Mutating a minibinder against human BolA-like protein 3

The target is human BolA-like protein 3: MAAWSPAAAAPLLRGIRGLPLHHRMFATQTEGELRVTQILKEKFPRATAIKVTDISGGCGAMYEIKIESEEFKEKRTVQQHQMVNQALKEEIKEMHGLRIFTSVPKR

The starting binder is: MKFLLDLLEPTDGEDVSIIIKVLSKKEALEVLKKLIKRFPDGYNYEVEYDKDNNILDFYAYKDQ

Co-folded model of the target and the binder:
Amino acid sequence: MAAWSPAAAAPLLRGIRGLPLHHRMFATQTEGELRVTQILKEKFPRATAIKVTDISGGCGAMYEIKIESEEFKEKRTVQQHQMVNQALKEEIKEMHGLRIFTSVPKR
Amino acid sequence: MKFLLDLLEPTDGEDVSIIIKVLSKKEALEVLKKLIKRFPDGYNYEVEYDKDNNILDFYAYKDQ
């Protein structure tokens, strides 16, 4: 009974310098998920939670976005979604589609 | 497209925006009709189409 060997699938990152993320990035995020997340953090600096999921099997074609931000307070849900749409307006042109969910922090 | 069909599964009780890049206004209308048929009764919709970028913006919500 041969043991499973993960060595053939080991990911190898170049440029080890300044890469503490090598171990911290085992959270299975794709590069596209990270890029969209970074943009949302920049556009919504008071966001309390951001989750971007590639729902196209990792191809970067379709995303689901869940974002909780204080910037959404006292706005109707459609206005909250439009703020996200506007924040990602250029990125959406490179996607096939996305779906957006928003929430207001409980605090 | 199979990816679009997976996006058409509503999360019961939540408002959602679905934004889809299409090839033309004709395709936008076809996709819109499919989206509406997939949502259960009780949802309302607001729809916008950006003809310059061929982007369909579909907002589905309950209780207005």

All structures and changes in binding described here are computed predictions, not laboratory measurements.

1. Consider E14I/V16F/I18E, which is predicted to bind far worse than its parent, the starting design. In the parent, binder E14 and V16 rest against target F101, while I18 grazes target L98 and R99. The variant cannot be placed reliably on the target, so its contacts are unknown. A charge in this hydrophobic stretch of strand may be costly, but no single mutation can be blamed.

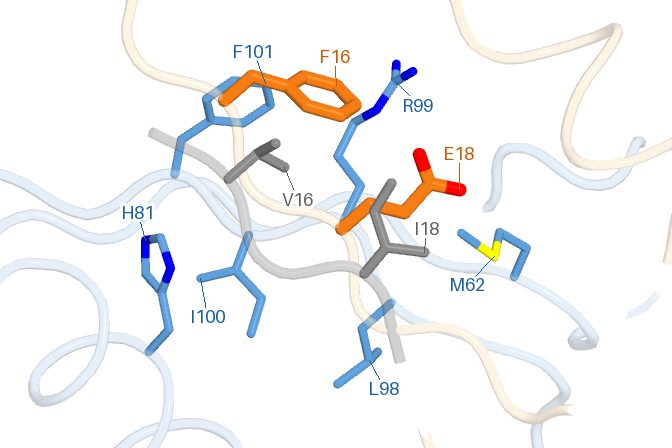
V16F and I18E, with old side chains in gray, new ones in orange and target residues, including L98, R99 and F101, in blue. The close-ups each come from a single predicted structure, whose polar contacts are dashed; the description keeps to bonds found in a majority of the models.

2. Predicted binding after L7S is on par with that of the parent, which is kept. In the binder's first helix, leucine's contact with target I55 gives way to a hydrogen bond from the serine backbone to target R99. Binder V16 and I18 also settle against that arginine, perhaps offsetting losses elsewhere.

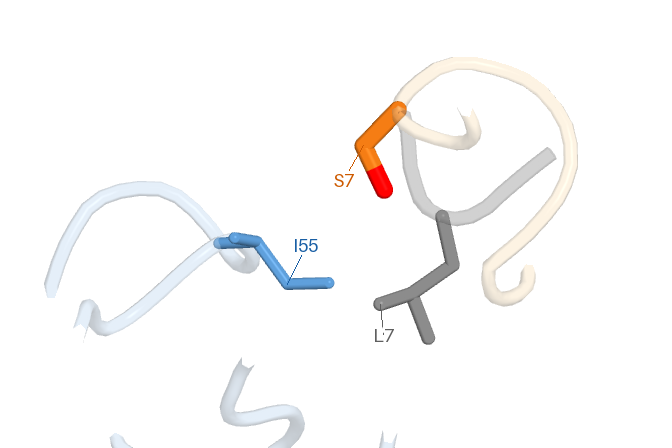
L7S beside target I55, with the old binder superimposed on the new pose.

3. Following T11L, the target is expected to be bound slightly better than by the parent. This binder loop position only brushes target F101 as threonine but packs against it as leucine, whose longer, nonpolar side chain plausibly suits the aromatic ring. T11L is carried forward.

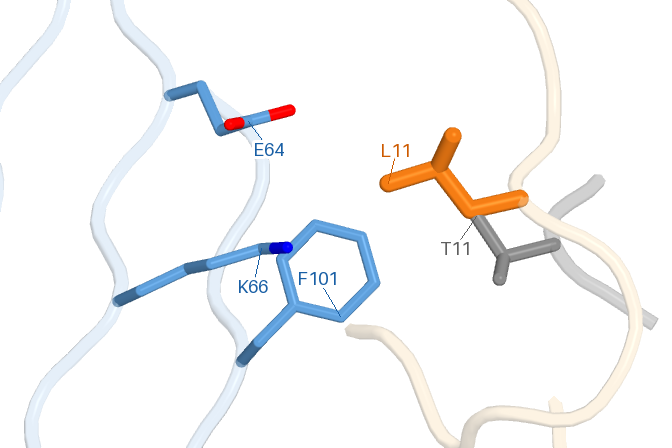
T11L with target E64, K66 and F101.

4. Modelled binding under E9R is preserved, and the parent stays. This binder loop residue hydrogen-bonds to target R99 through its backbone both before and after, which may explain why it tolerates bringing one positive charge close to another.

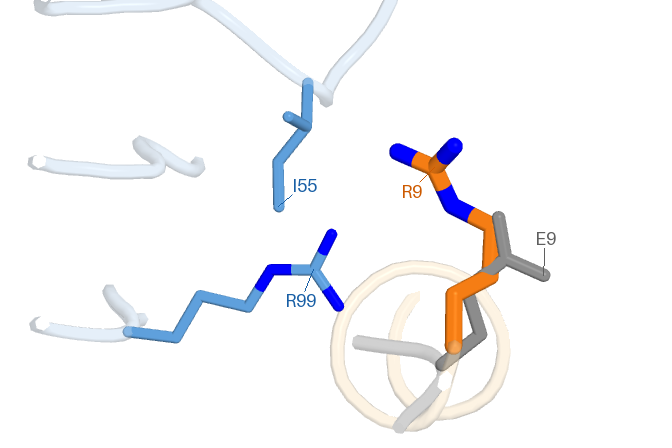
E9R with target I55 and R99.

5. With K25R in place, predicted binding stays level. The position lies in the binder's second helix, where neither side chain has a lasting contact with the target, and the charge is conserved. The mutation is not kept.

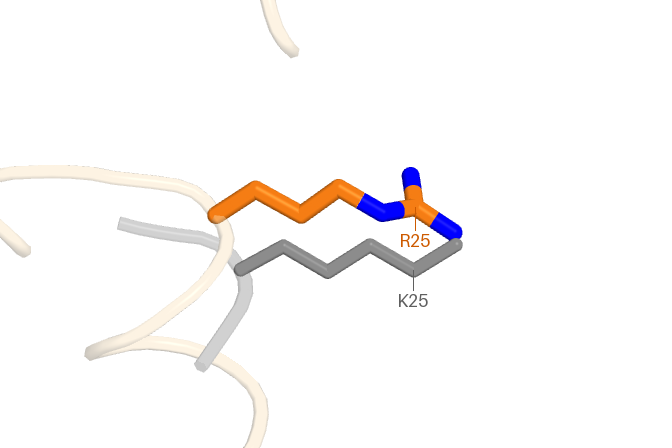
K25R, with no target residue near enough to draw.

6. In models of the complex, the E14V/D15I/K21M variant binds far less favorably than the parent and is dropped. Binder E14 and D15 originally lie against target F101 and T77, respectively, while K21 hydrogen-bonds to the backbone of target K93 and H96. Methionine cannot reproduce lysine's side-chain bond to K93. However, the variant has no dependable binding geometry, and the effects of the mutations cannot be separated.

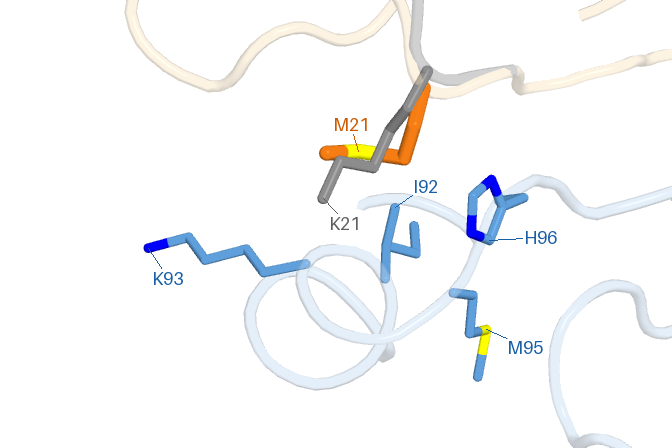
K21M with target I92, K93, M95 and H96.

7. Consider L5F, which worsens predicted binding. Leucine at this first-helix position has no persistent target contact, and phenylalanine only skims target M62. Meanwhile binder L8 loses its contact with that methionine, and L7 loses its backbone bond to target R99. The bulkier ring may shift the helix for little return, and the parent is retained.

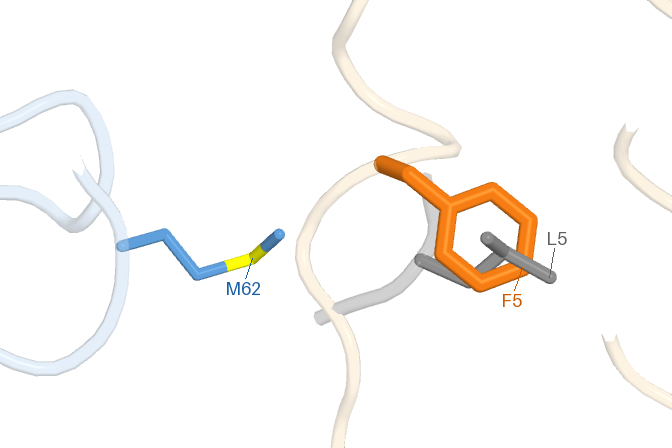
L5F beside target M62.

8. Computed binding after K51E matches that of the parent, which stays. The charge reversal falls at a binder loop position that does not engage the target in either form. Backbone bonds from binder L7 and E9 to target R99 disappear without evident cost.

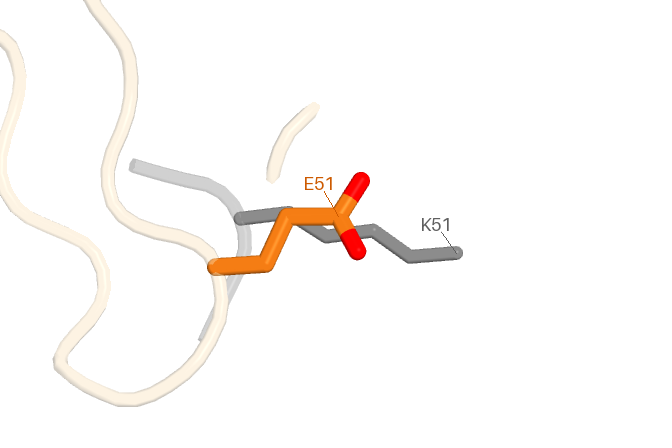
K51E, with no target residue within drawing range.

9. Following S17A, the target is predicted to be bound far better than by the parent. In the binder's first strand, serine hydrogen-bonds to target H81. Alanine gives that up but keeps the packing against target H81 and I100, along with the backbone pairing to I100. A likely reading is that this snug site prefers a small nonpolar group, since a buried hydroxyl's bonds may not repay the cost of shedding water. Binder D15 and E48 also gain hydrogen bonds to target T77 and Q82, respectively. S17A joins T11L in the parent.

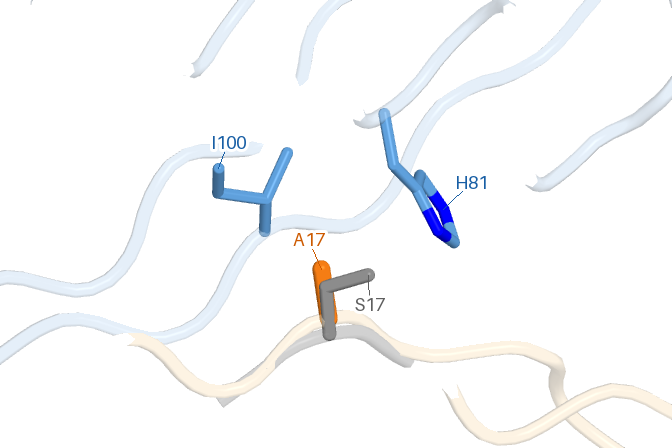
S17A with target H81 and I100.

10. Predicted binding under F3Y is preserved. Phenylalanine in the binder's first helix leans on target M62, and tyrosine keeps that contact while also reaching target S56. The extra contact brings no clear benefit, so the parent is unchanged.

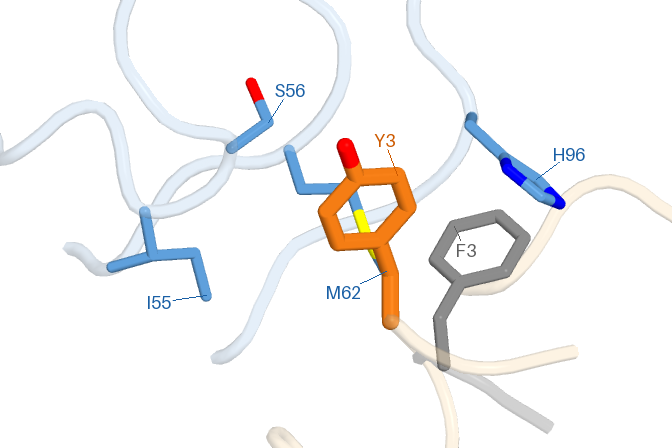
F3Y with target I55, S56, M62 and H96.

11. With D15G in place, modelled binding probably falls. The binder's loop aspartate both touches and hydrogen-bonds to target T77, whereas glycine makes only glancing contact with target H81, I100 and F101. Removing the side chain may cost an anchor and loosen the loop leading into the first strand. D15 is retained.

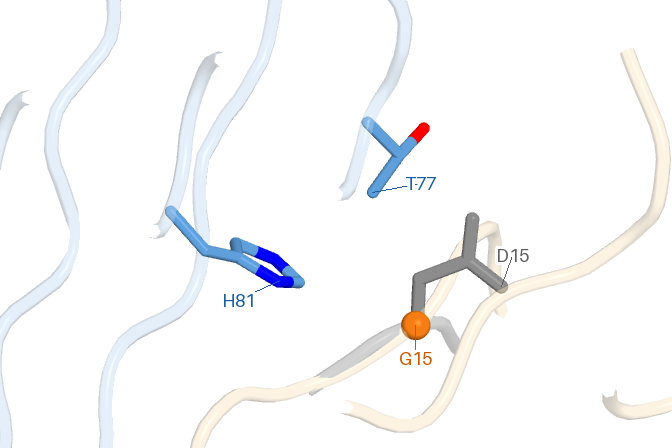
D15G with target T77 and H81.

12. In the computed complex, the D63W variant binds about as favorably as the parent. Near the binder's C-terminus, neither aspartate nor tryptophan holds a stable contact with the target. Neighboring Q64 gains hydrogen bonding to target T77 to no clear effect, and the mutation is set aside.

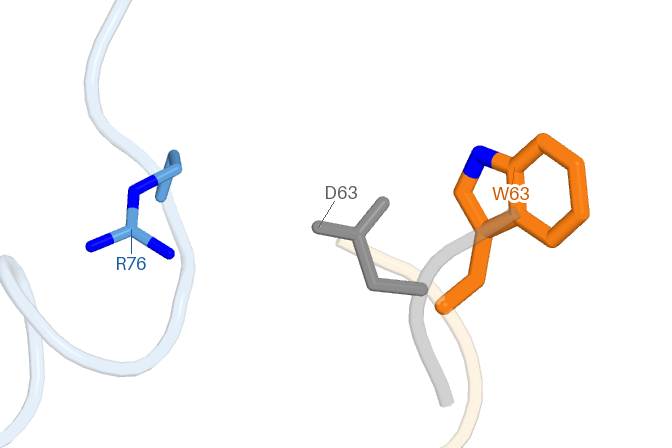
D63W beside target R76.

13. Consider L32A/K34I/D57N, which improves predicted binding. Binder positions 32 and 34, in the second helix, have no sustained target contact before or after. Position 57, in the third strand, hydrogen-bonds to target N85 as either aspartate or asparagine. A neutral amide may be cheaper to bury, but the contacts do not explain the gain, and no mutation is tested alone. All three are carried forward.

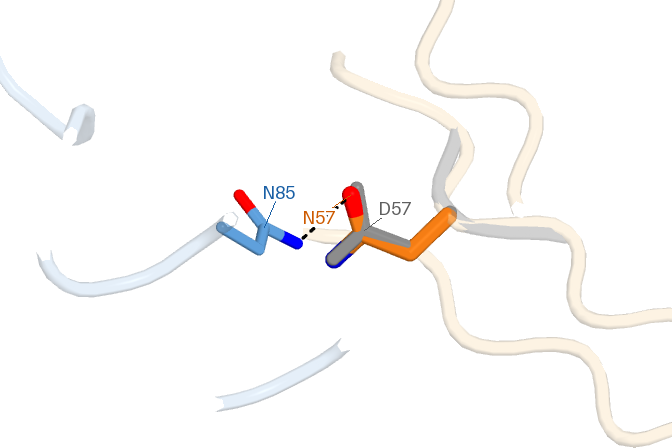
D57N beside target N85.

14. Predicted binding after F3Y, now made on the updated parent, is again on par with the parent's. This time neither ring at binder position 3 stays in touch with the target, suggesting that the earlier contact with target M62 is dispensable. F3 remains.

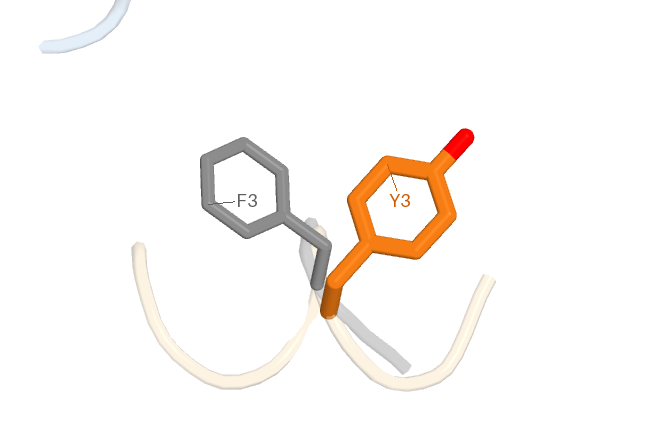
F3Y, with no target residue close enough to show.

15. Following I19H, the target is expected to be bound worse than by the parent. Isoleucine in the binder's first strand nestles against target N85, I92 and L98. Histidine keeps the backbone pairing with L98, adds a hydrogen bond to N85 and reaches target I100, but loses I92, while binder A17 loses its packing against I100. A flat, polar ring seems a poor fit for this largely hydrophobic patch, so the new bond may not compensate. I19 stays.

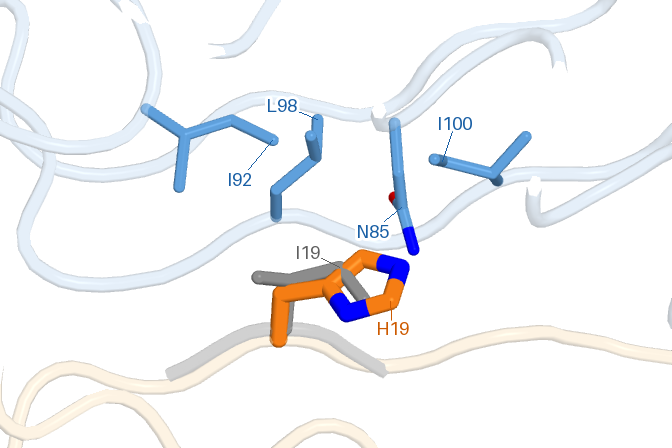
I19H with target N85, I92, L98 and I100.

16. Modelled binding under N57M is impaired, and the parent is kept. Methionine in the binder's third strand still lies against target N85 but loses asparagine's hydrogen bond to it. Farther away, binder L8 comes off target M62 and L98. Since aspartate also makes the bond to N85, this site appears to favor a polar partner.

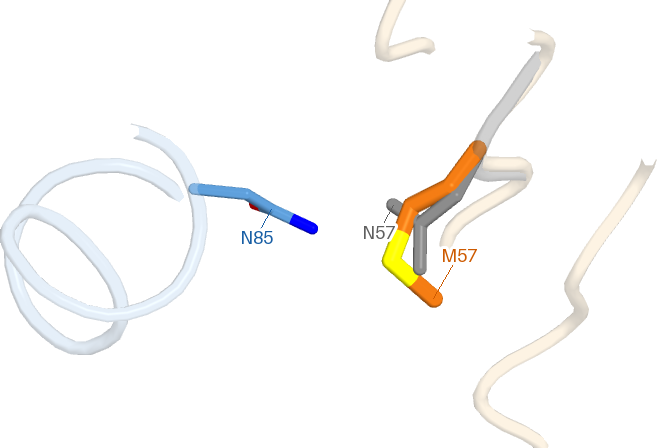
N57M beside target N85.

The best design overall is variant 13, which carries T11L/S17A/L32A/K34I/D57N and is predicted to bind far better than the starting design, with a confidently modelled interface.

Its sequence is: MKFLLDLLEPLDGEDVAIIIKVLSKKEALEVAKILIKRFPDGYNYEVEYDKDNNILNFYAYKDQ

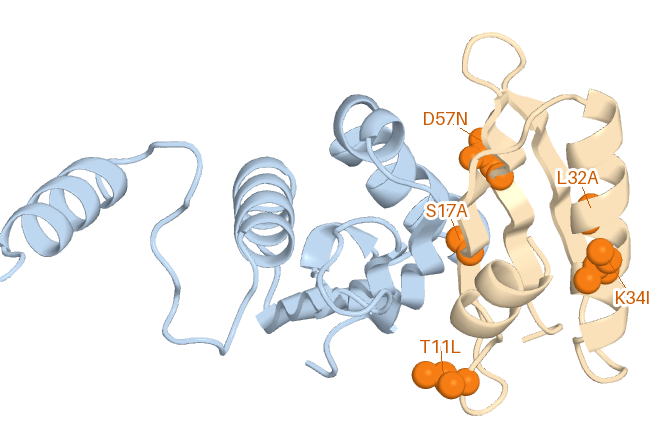
The final complex, with the target in pale blue, the binder in pale orange and the side chains that differ from the start as orange spheres.

For this target, the predictions favor a binder strand whose positions 17, 19 and 21 pair through the backbone with target I100, L98 and H96. Position 17 does best small and nonpolar, as alanine, and position 19 prefers isoleucine to histidine. The lysine at 21 adds side-chain bonds to the target backbone at K93 and M95.

Around that strand, the models favor packing against target F101 from binder E14 and V16, and against target M62 from the first helix's leucines, although position 7 tolerates serine. Leucine at binder position 11 helps slightly and ends up against target R99. Along the target helix, polar partners appear useful: binder D15 for target T77, E48 for target Q82 and N57 for target N85, with binder Y59 and Y61 covering target V78.

The predictions argue against a bulky ring at binder position 5, methionine at 57, probably glycine at 15, and combined mutations that change polarity across the first strand and the loop before it. Single mutations at positions 25, 51 and 63, which lack lasting target contacts, offer no predicted gain.